Nanobody substitutions against a Triticinae disease resistance protein

The surface covered by this nanobody consists of two helical stretches and neighboring loop residues of a disease resistance N-terminal domain-containing protein from Triticinae. It mixes acidic side chains and lysines with nonpolar leucine, valine and methionine.

The target sequence, which may be one domain of the protein: MDHATGAMGSLILKLGELLKAEYKLQTRVKEDVKDLNRELESMQVALRKVGDVPRDKLDEQVKLWANEVRDLSYKIEDIIDKYLVQVMGTKPAVKPRKLKRLKKKMCGLFTEFMARRTPCHRR

The starting nanobody (VHH): QLQLVESGGGLVQAGGSMRLSCAASGTTSYYIMGWHRQAPGKQRELVAKIGSRYADYDDSVKGRFTISRDNTKNTVYLQMNSLKVEDTAVYYCAALLISNLSVAYWGQGTQVTVSS

This is the structural model for those sequences.
């Protein structure tokens, strides 16, 4: 849990700063960043409710889920990172569909963990 | 607030290698970190920049310079290989804000001198 919440926390801060940008973002990128930030904040709240359980007492399914969240958070951060570097001085090379695909994967992981209440589908 | 201190500069012969370090007084994890240089009589220019893991370079140094970072040490590095006399400059570490793409913090600079 700690490694997953750490990776998500770092990503949430980066997305929040990107949404404050004084320069123009591509519309699809901005929408996906907004959706991701909202979803990750909800996941962080949900994970705090589990965080009182020591890691060595969590079942194996939760440990595997936490690793997947951490790894996907790193992949999303890489795409955001690449976008930021290119906005600052090079031609855009980030494909908006790749971010959307990773966003959908993150939403699916959250839904699986929380026993599916409402689909995370804002596209 | 964030203090950046460069080290590792000095005198090196053309064709040689040098590694610069930039130690930060606090976390740099969500800044874009960069190295700039300023040759005598010239304007400061961006040499390399790095987000969390993705790096980008000025064309004049591609293939010769490598920027990297170690977030556990709050340190950014610039490995400079195949140095040329025209690489002679003061090298500055910089931390850029994502929100406005401006440098929020500069280091004091470290001199790199490449002799032929």
């Amino acid at each position: 849990m700690d490694h997953a919440t750490g990776a998500m926390g770092s990503l949430i801060l980066k997305l929040g700063e990107l949404l404050k940008a004084e320069y123009k973002l591509q519309t699809r990128v901005k929408e996906d960043v907004k959706d991701l930030n909202r979803e990750l904040e909800s996941m962080q709240v949900a994970l705090r409710k589990v965080g009182d359980v020591p890691r060595d007492k969590l079942d194996e399914q939760v440990k595997l889920w936490a690793n997947e969240v951490r790894d996907l958070s790193y992949k999303i951060e890489d795409i955001i990172d690449k976008y930021l570097v290119q906005v600052m001085g090079t031609k855009p090379a980030v494909k908006p569909r790749k971010l959307k695909r990773l966003k959908k994967k993150m939403c699916g992981l959250f839904t699986e963990f929380m026993a599916r209440r409402t689909p995370c589908h804002r596209r | 607030q964030l203090q950046l201190v460069e080290s590792g500069g000095g005198l090196v012969q053309a064709g040689g290698s040098m590694r610069l370090s930039c130690a930060a007084s606090g976390t740099t994890s969500y800044y874009i970190m960069g190295w700039h240089r300023q040759a005598p009589g010239k304007q400061r220019e961006l040499v390399a920049k790095i987000g969390s893991r993705y790096a980008d370079y000025d064309d004049s140094v591609k293939g010769r310079f490598t920027i990297s970072r170690d977030n556990t040490k709050n340190t950014v590095y610039l490995q400079m290989n195949s140095l040329k006399v025209e690489d002679t400059a003061v090298y500055y570490c910089a931390a850029l804000l994502i929100s406005n793409l401006s440098v929020a913090y500069w280091g004091q600079g470290t001199q790199v001198t490449v002799s032929s």

Both the structures and the binding outcomes described here are computed predictions, not measurements. Numbering is sequential along each chain and follows no antibody scheme. Each design is built from the best one so far, called the parent, and all substitutions are in the binder.

At the start, CDR1 touches target Leu13, Leu84 and Met88. CDR2 lies along the target helix running from Glu77 to Met88, and CDR3 covers the target from Lys14 to Tyr23 while also reaching Leu84 and Met88.

With arginine in place of Asn100 in CDR3, the predicted interface is likely better than that of the starting design. Both residues rest against target Glu22, and a long, positive side chain plausibly suits that acidic neighbor better than a short amide. Binder Arg53 loses a backbone hydrogen bond with target Asp81. This design becomes the parent.

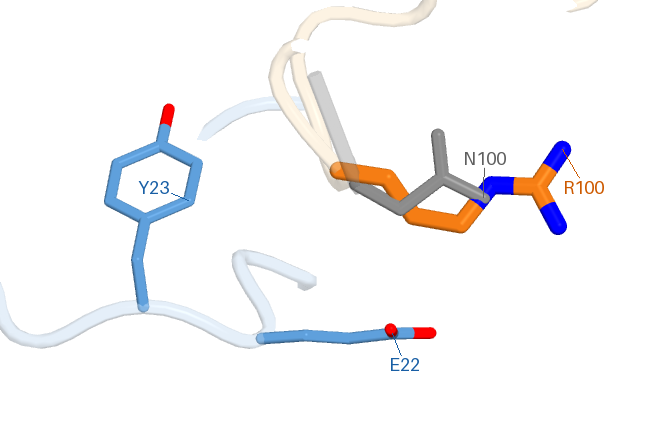
Arginine in place of Asn100 beside target Glu22 and Tyr23, with the old side chain gray, the new one orange and target residues blue. Only one of the repeated predictions is pictured each time, with dashes for its possible hydrogen bonds; some don't hold up in repeat predictions, and the text doesn't count them.

Arginine in place of Ser52, together with tyrosine in place of Arg53, brings a large loss of predicted affinity. In the parent, Ser52 hydrogen-bonds to target Lys14 and Glu77, while Arg53 contacts target Tyr74 and forms a salt bridge with Asp78. The variant cannot be placed reliably on the target, so removal of that charge pair is only a possible explanation.

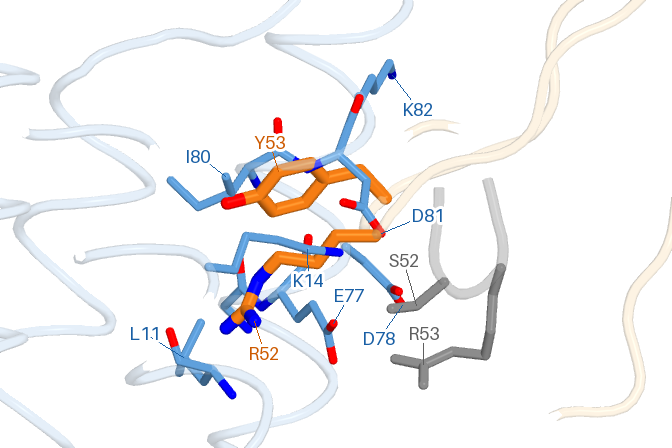
Arginine in place of Ser52 and tyrosine in place of Arg53, laid onto the parent's pose near target Lys14, Glu77, Asp78 and Asp81.

Introducing serine in place of Tyr54 compromises the modelled affinity. The tyrosine lies across target Asp81, Lys82 and Val85 and hydrogen-bonds to Gln86. Serine keeps only the Lys82 contact and adds a hydrogen bond to target Asp78, which apparently does not repay the lost coverage of the helix.

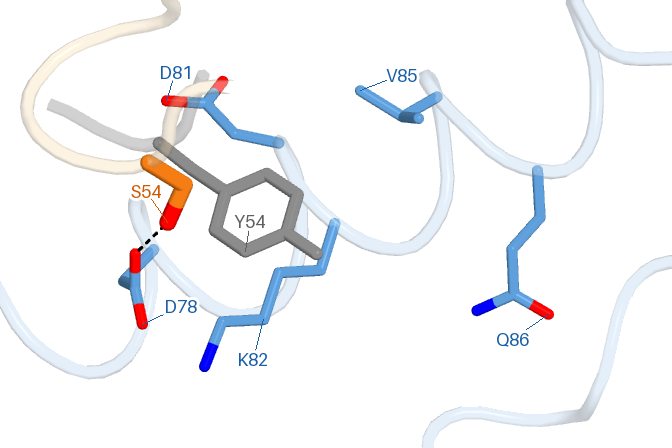
Serine in place of Tyr54, with target Asp78, Asp81, Lys82, Val85 and Gln86.

Versus the parent, a design with leucine in place of Gly51 is predicted to bind about equally well. Glycine only grazes target Asp81, whereas leucine fills the space against Asp81, Leu84 and Val85. However, binder Ser52 loses its hydrogen bonds to target Lys14 and Glu77, which may cancel the benefit. The parent is unchanged.

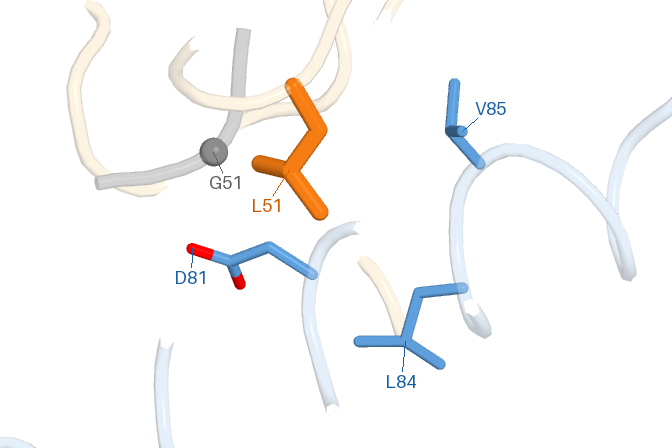
Leucine in place of Gly51, with target Asp81, Leu84 and Val85.

With arginine in place of Ser52 and leucine in place of Tyr54, the computed interface is likely better than the parent's. Arg52 gives up serine's hydrogen bonds to target Lys14 and Glu77, but lies against Tyr74 and Glu77 and forms a salt bridge with Asp78. Leu54 covers target Asp78, Asp81 and Lys82. Binder Arg53 is retained this time, so two arginines face the acidic patch. This comparison alone cannot divide the credit, and both substitutions are carried forward.

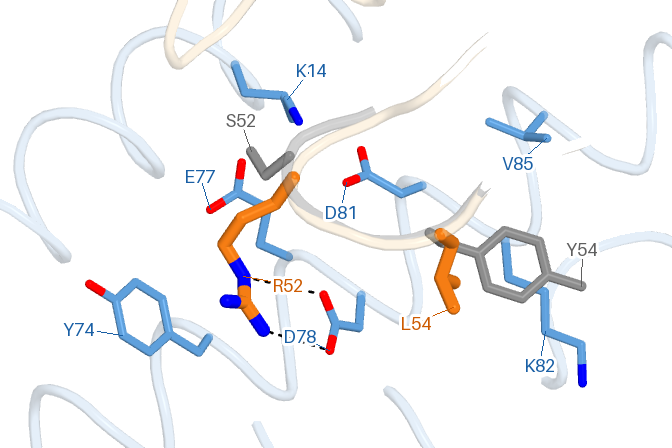
Arginine in place of Ser52 and leucine in place of Tyr54, with target Tyr74, Glu77, Asp78, Asp81 and Lys82.

Tryptophan in place of Leu54, paired with alanine in place of Ser99, leads to a steep drop in predicted affinity. No dependable binding arrangement emerges. Tryptophan may be too bulky for leucine's spot on the helix, or alanine may unsettle CDR3, where Ser99 touches target Lys20 and pairs backbone to backbone with Glu22.

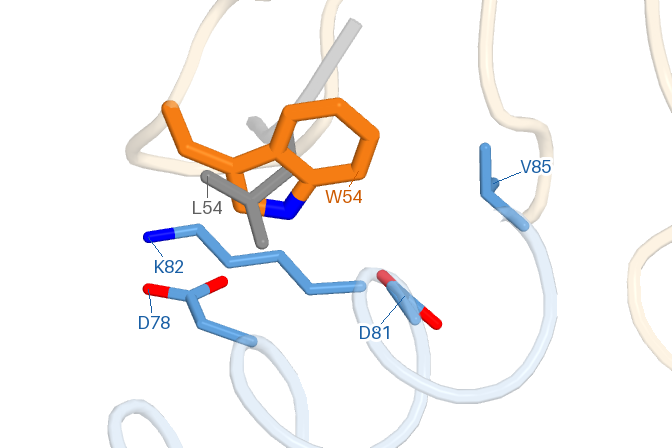
Tryptophan in place of Leu54, with target Asp78, Asp81, Lys82 and Val85.

Putting lysine in place of Arg53 leaves the expected affinity roughly conserved. The arginine's salt bridge to target Asp78 disappears, and lysine only brushes Asp78 and Asp81. Binder Arg52 also pairs with Asp78 in this parent, which may make the loss tolerable. The lysine is not adopted.

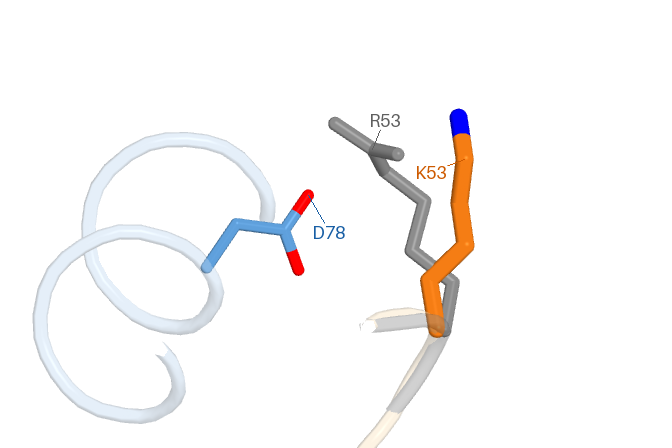
Lysine in place of Arg53, with target Asp78.

Compared with the parent, a design with leucine in place of Gly51 and serine in place of Arg52 is predicted to bind better. Leu51 settles against target Asp81 and Leu84, where glycine offers almost nothing. The restored Ser52 trades the salt bridge with target Asp78 for a hydrogen bond to Glu77.

This becomes the parent, carrying Leu51, Leu54 and Arg100. It differs from the earlier Leu51 design, which brings no predicted gain, only in having leucine at 54. That points to leucine being preferable to tyrosine there, at least alongside Leu51.

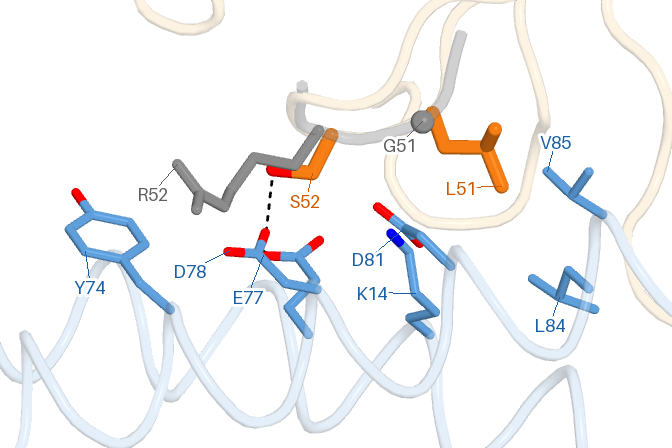
Leucine in place of Gly51 and serine in place of Arg52, with target Glu77, Asp78, Asp81, Leu84 and Val85.

With threonine in place of Ala55, the modelled interface is likely on a par with the parent's. Neither residue makes lasting contact with the target, which probably explains the indifference, although binder Leu51 does pick up target Val85. Alanine stays.

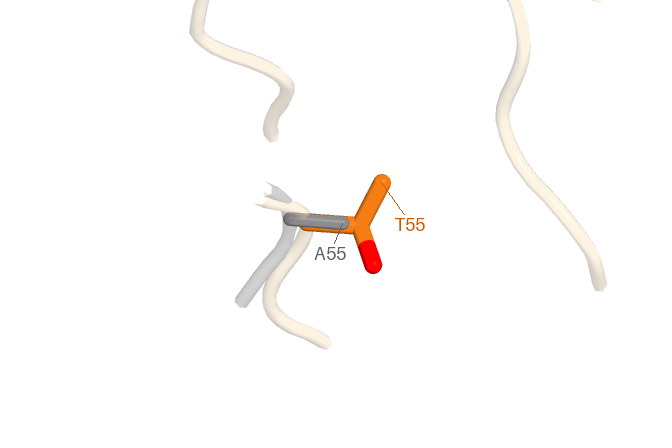
Threonine in place of Ala55, with no target residue close enough to draw.

Phenylalanine in place of Arg100 causes a large loss of predicted affinity. The ring still rests on target Glu22 but cannot form the salt bridge that arginine makes with it in this parent. Farther away, binder Ser29 loses target Ser10 and Leu13, and binder Lys49 loses target Met88. The result suggests that position 100 benefits from charge beyond simple contact.

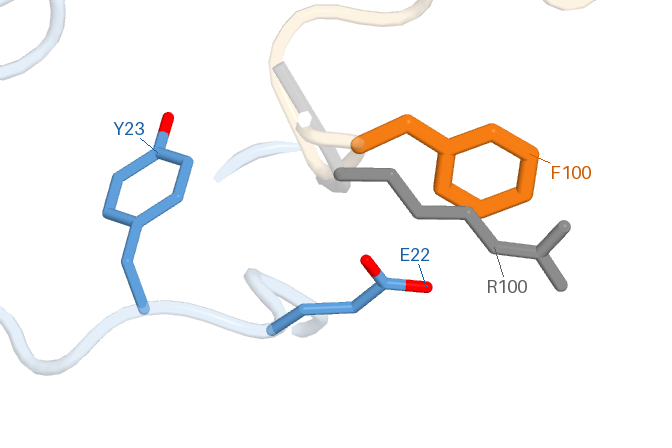
Phenylalanine in place of Arg100, with target Glu22 and Tyr23.

Introduced into CDR2, alanine in place of Asp56 gives a computed affinity that is about unchanged. The aspartate's salt bridge to target Lys91 is lost with nothing to replace it. That lysine sits in a loop, where mobility and exposure to water may make a charge pair worth little. The parent keeps Asp56.

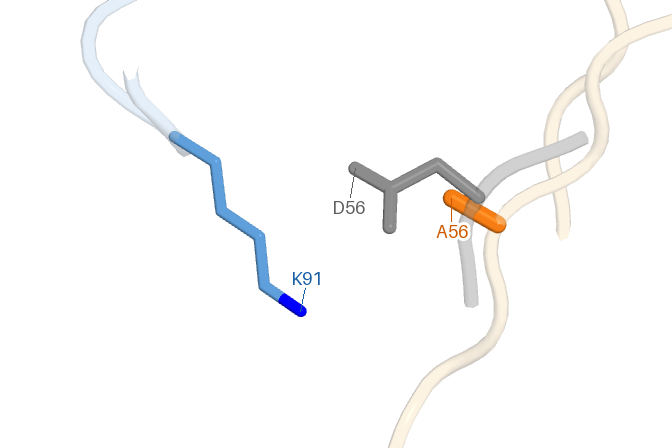
Alanine in place of Asp56, with target Lys91.

Relative to the parent, a design with glutamine in place of Ser29 and isoleucine in place of Arg100 is expected to bind worse. Gln29 lacks serine's hydrogen bond to target Ser10 and scarcely reaches Leu13. Ile100 touches target Glu22 without a salt bridge, echoing the phenylalanine result, though either substitution could contribute.

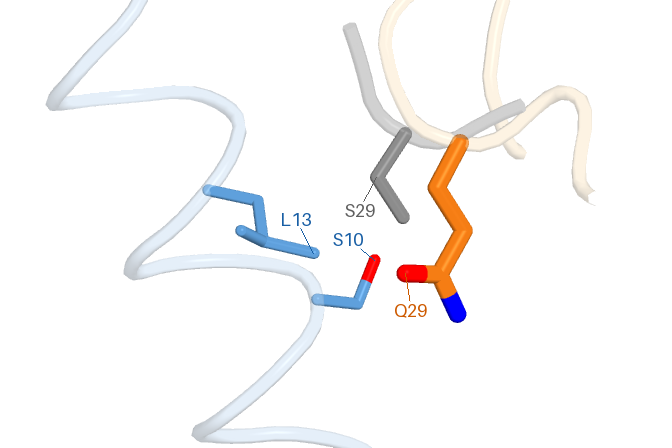
Glutamine in place of Ser29, with target Ser10 and Leu13.

With leucine in place of Ile32 and tyrosine in place of Leu54, the predicted interface is likely far worse than the parent's. Leu32 still meets target Met88, and Tyr54 keeps leucine's contacts while adding a hydrogen bond to target Asp78. These local contacts do not explain the decline. CDR1 does lose its hold on target Ser10, Leu13 and Glu17, so the pair may shift how the nanobody sits.

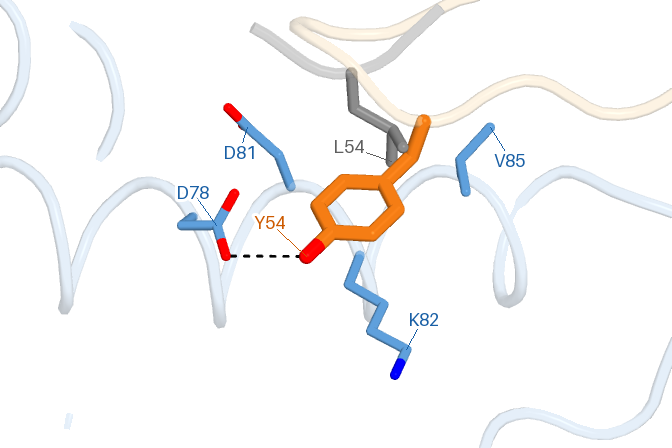
Tyrosine in place of Leu54, with target Asp78, Asp81, Lys82 and Val85.

Leucine in place of Tyr30, combined with serine in place of Leu54, lowers predicted affinity. Position 30 exchanges target Leu13 for Lys14 while keeping Glu17, and neighboring binder Ser29 loses its contacts. Ser54 hydrogen-bonds to the backbone of target Lys82 but no longer reaches Val85. The outcome agrees with the earlier serine at 54, although the two effects are not separated here.

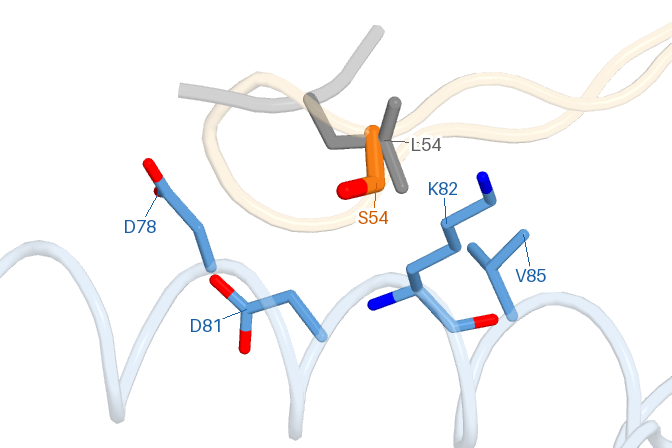
Serine in place of Leu54, with target Asp78, Asp81, Lys82 and Val85.

Introducing histidine in place of Leu97 and leucine in place of Ile98 weakens the modelled affinity. His97 does not maintain leucine's contact with target Glu17. Leu98 keeps target Lys14, Glu17 and a backbone hydrogen bond with Tyr23, but loses Leu18 and Leu84. Isoleucine's branching may be what lets it reach nonpolar residues on both helices, though the histidine could also account for the loss.

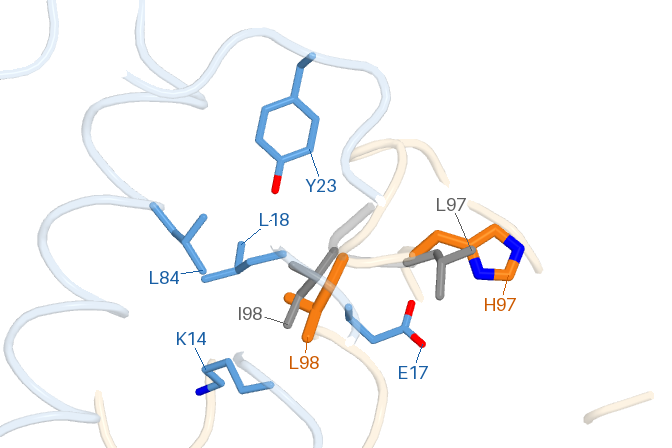
Histidine in place of Leu97 and leucine in place of Ile98, with target Lys14, Glu17, Leu18, Tyr23 and Leu84.

Versus the parent, a design with glycine in place of Ser99 is predicted to bind far worse. Here the serine hydrogen-bonds to target Glu17, touches Lys20 and pairs with the backbone of Glu22. Glycine removes the hydroxyl and makes the main chain more flexible, either of which could loosen CDR3. The variant's position on the target is too uncertain to tell which.

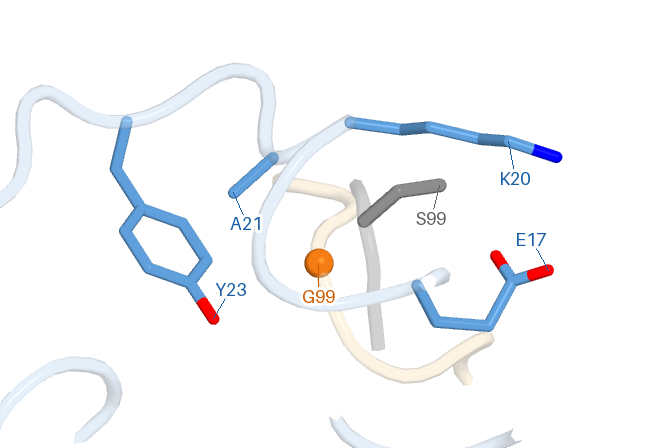
Glycine in place of Ser99, with target Glu17, Lys20, Ala21 and Tyr23.

With lysine in place of Arg53 and isoleucine in place of Leu97, the computed interface is likely much poorer than the parent's. Lys53 has no stable contact to replace the salt bridge with target Asp78, and Ile97 only skims target Glu17. Their neighbors suffer too: binder Ser52 loses its backbone hydrogen bond with target Asp81, and binder Ile98 loses target Leu18.

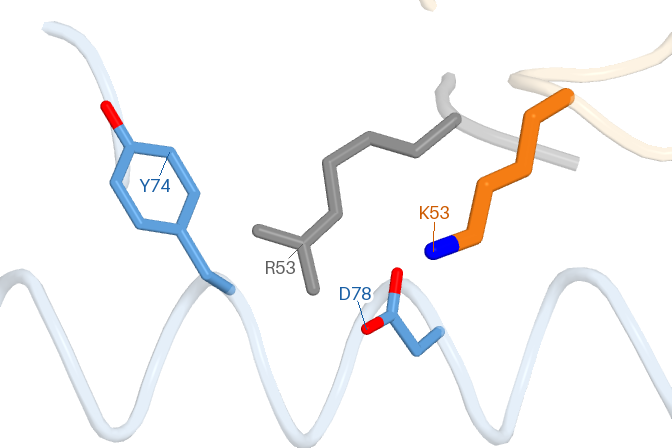
Lysine in place of Arg53, with target Tyr74 and Asp78.

On its own, lysine in place of Arg53 gives a loss of predicted affinity. The salt bridge again gives way to glancing contact with target Asp78 and Asp81. The same substitution is tolerated beside Arg52, so it probably matters here because Ser52 offers no backup charge. The loss is milder than with Ile97 included, suggesting that the isoleucine does additional harm.

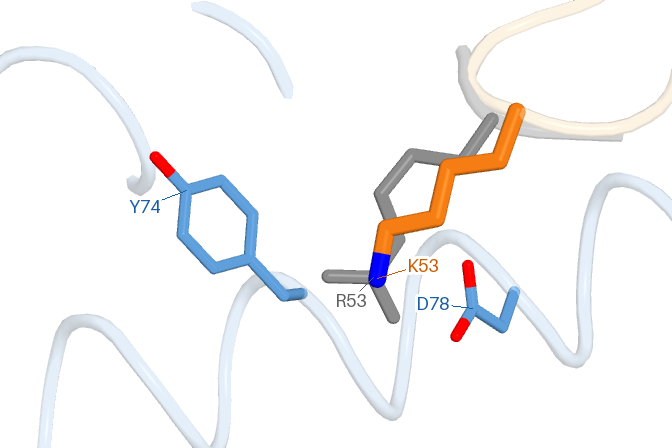
Lysine in place of Arg53, shown beside target Tyr74 and Asp78.

Introduced together, phenylalanine in place of Leu51 and aspartate in place of Ser99 severely compromise the expected affinity. There is no trustworthy model of this complex to inspect. The ring may crowd leucine's site against target Asp81 and Leu84, while aspartate would put a negative charge near target Glu17 and Glu22. Neither is kept.

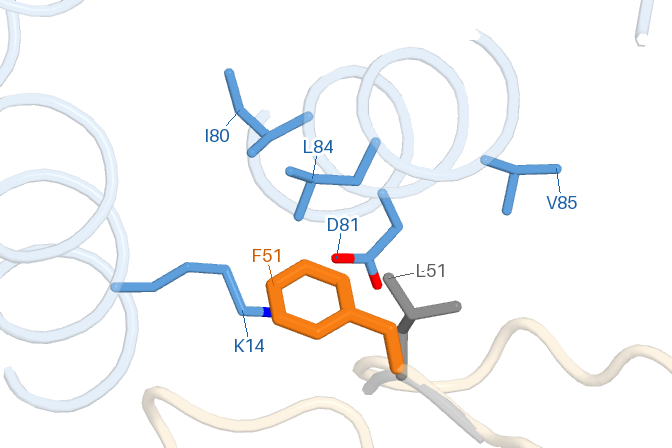
Phenylalanine in place of Leu51, laid onto the parent's pose near target Lys14, Ile80, Asp81, Leu84 and Val85.

The best design overall has leucine in place of Gly51, leucine in place of Tyr54 and arginine in place of Asn100. It is predicted to bind far better than the starting nanobody, and its interface is modelled with confidence.

Its sequence: QLQLVESGGGLVQAGGSMRLSCAASGTTSYYIMGWHRQAPGKQRELVAKILSRLADYDDSVKGRFTISRDNTKNTVYLQMNSLKVEDTAVYYCAALLISRLSVAYWGQGTQVTVSS

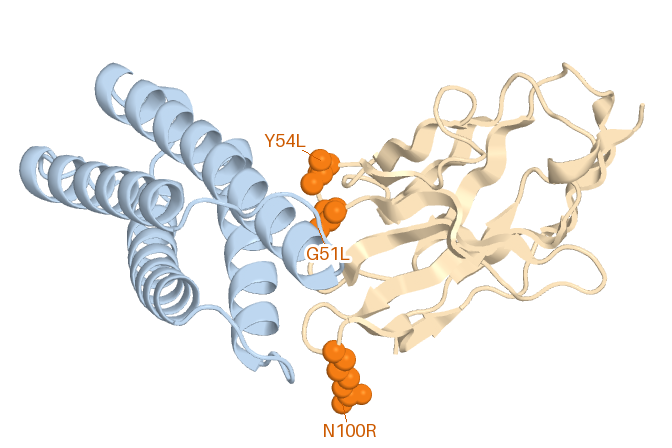
The whole final complex, with the target pale blue, the binder pale orange and the side chains that differ from the start as orange spheres.

For this target, the predictions favor arginines facing acidic residues, with aliphatic side chains fitted against the helices between them. Binder Arg100 pairs with target Glu22, and binder Arg53 with target Asp78. Leucines at 51 and 54 work best together, covering target Asp81, Lys82, Leu84 and Val85, with a small, hydrogen-bonding serine at 52. In CDR3 the predictions favor keeping Leu97, Ile98 and Ser99, which span the two helices and hold the adjoining loop. CDR1 contacts with target Ser10 and Leu13 also seem worth preserving, as they vanish in several poorer designs. Positions 55 and 56 tolerate the substitutions tried.

The predictions disfavor nonpolar residues at 100, glycine at 99, serine at 54, and lysine at 53 unless another arginine serves target Asp78. Aromatic substitutions at 51, 53 and 54 also warrant caution, although each is tested only alongside a second change.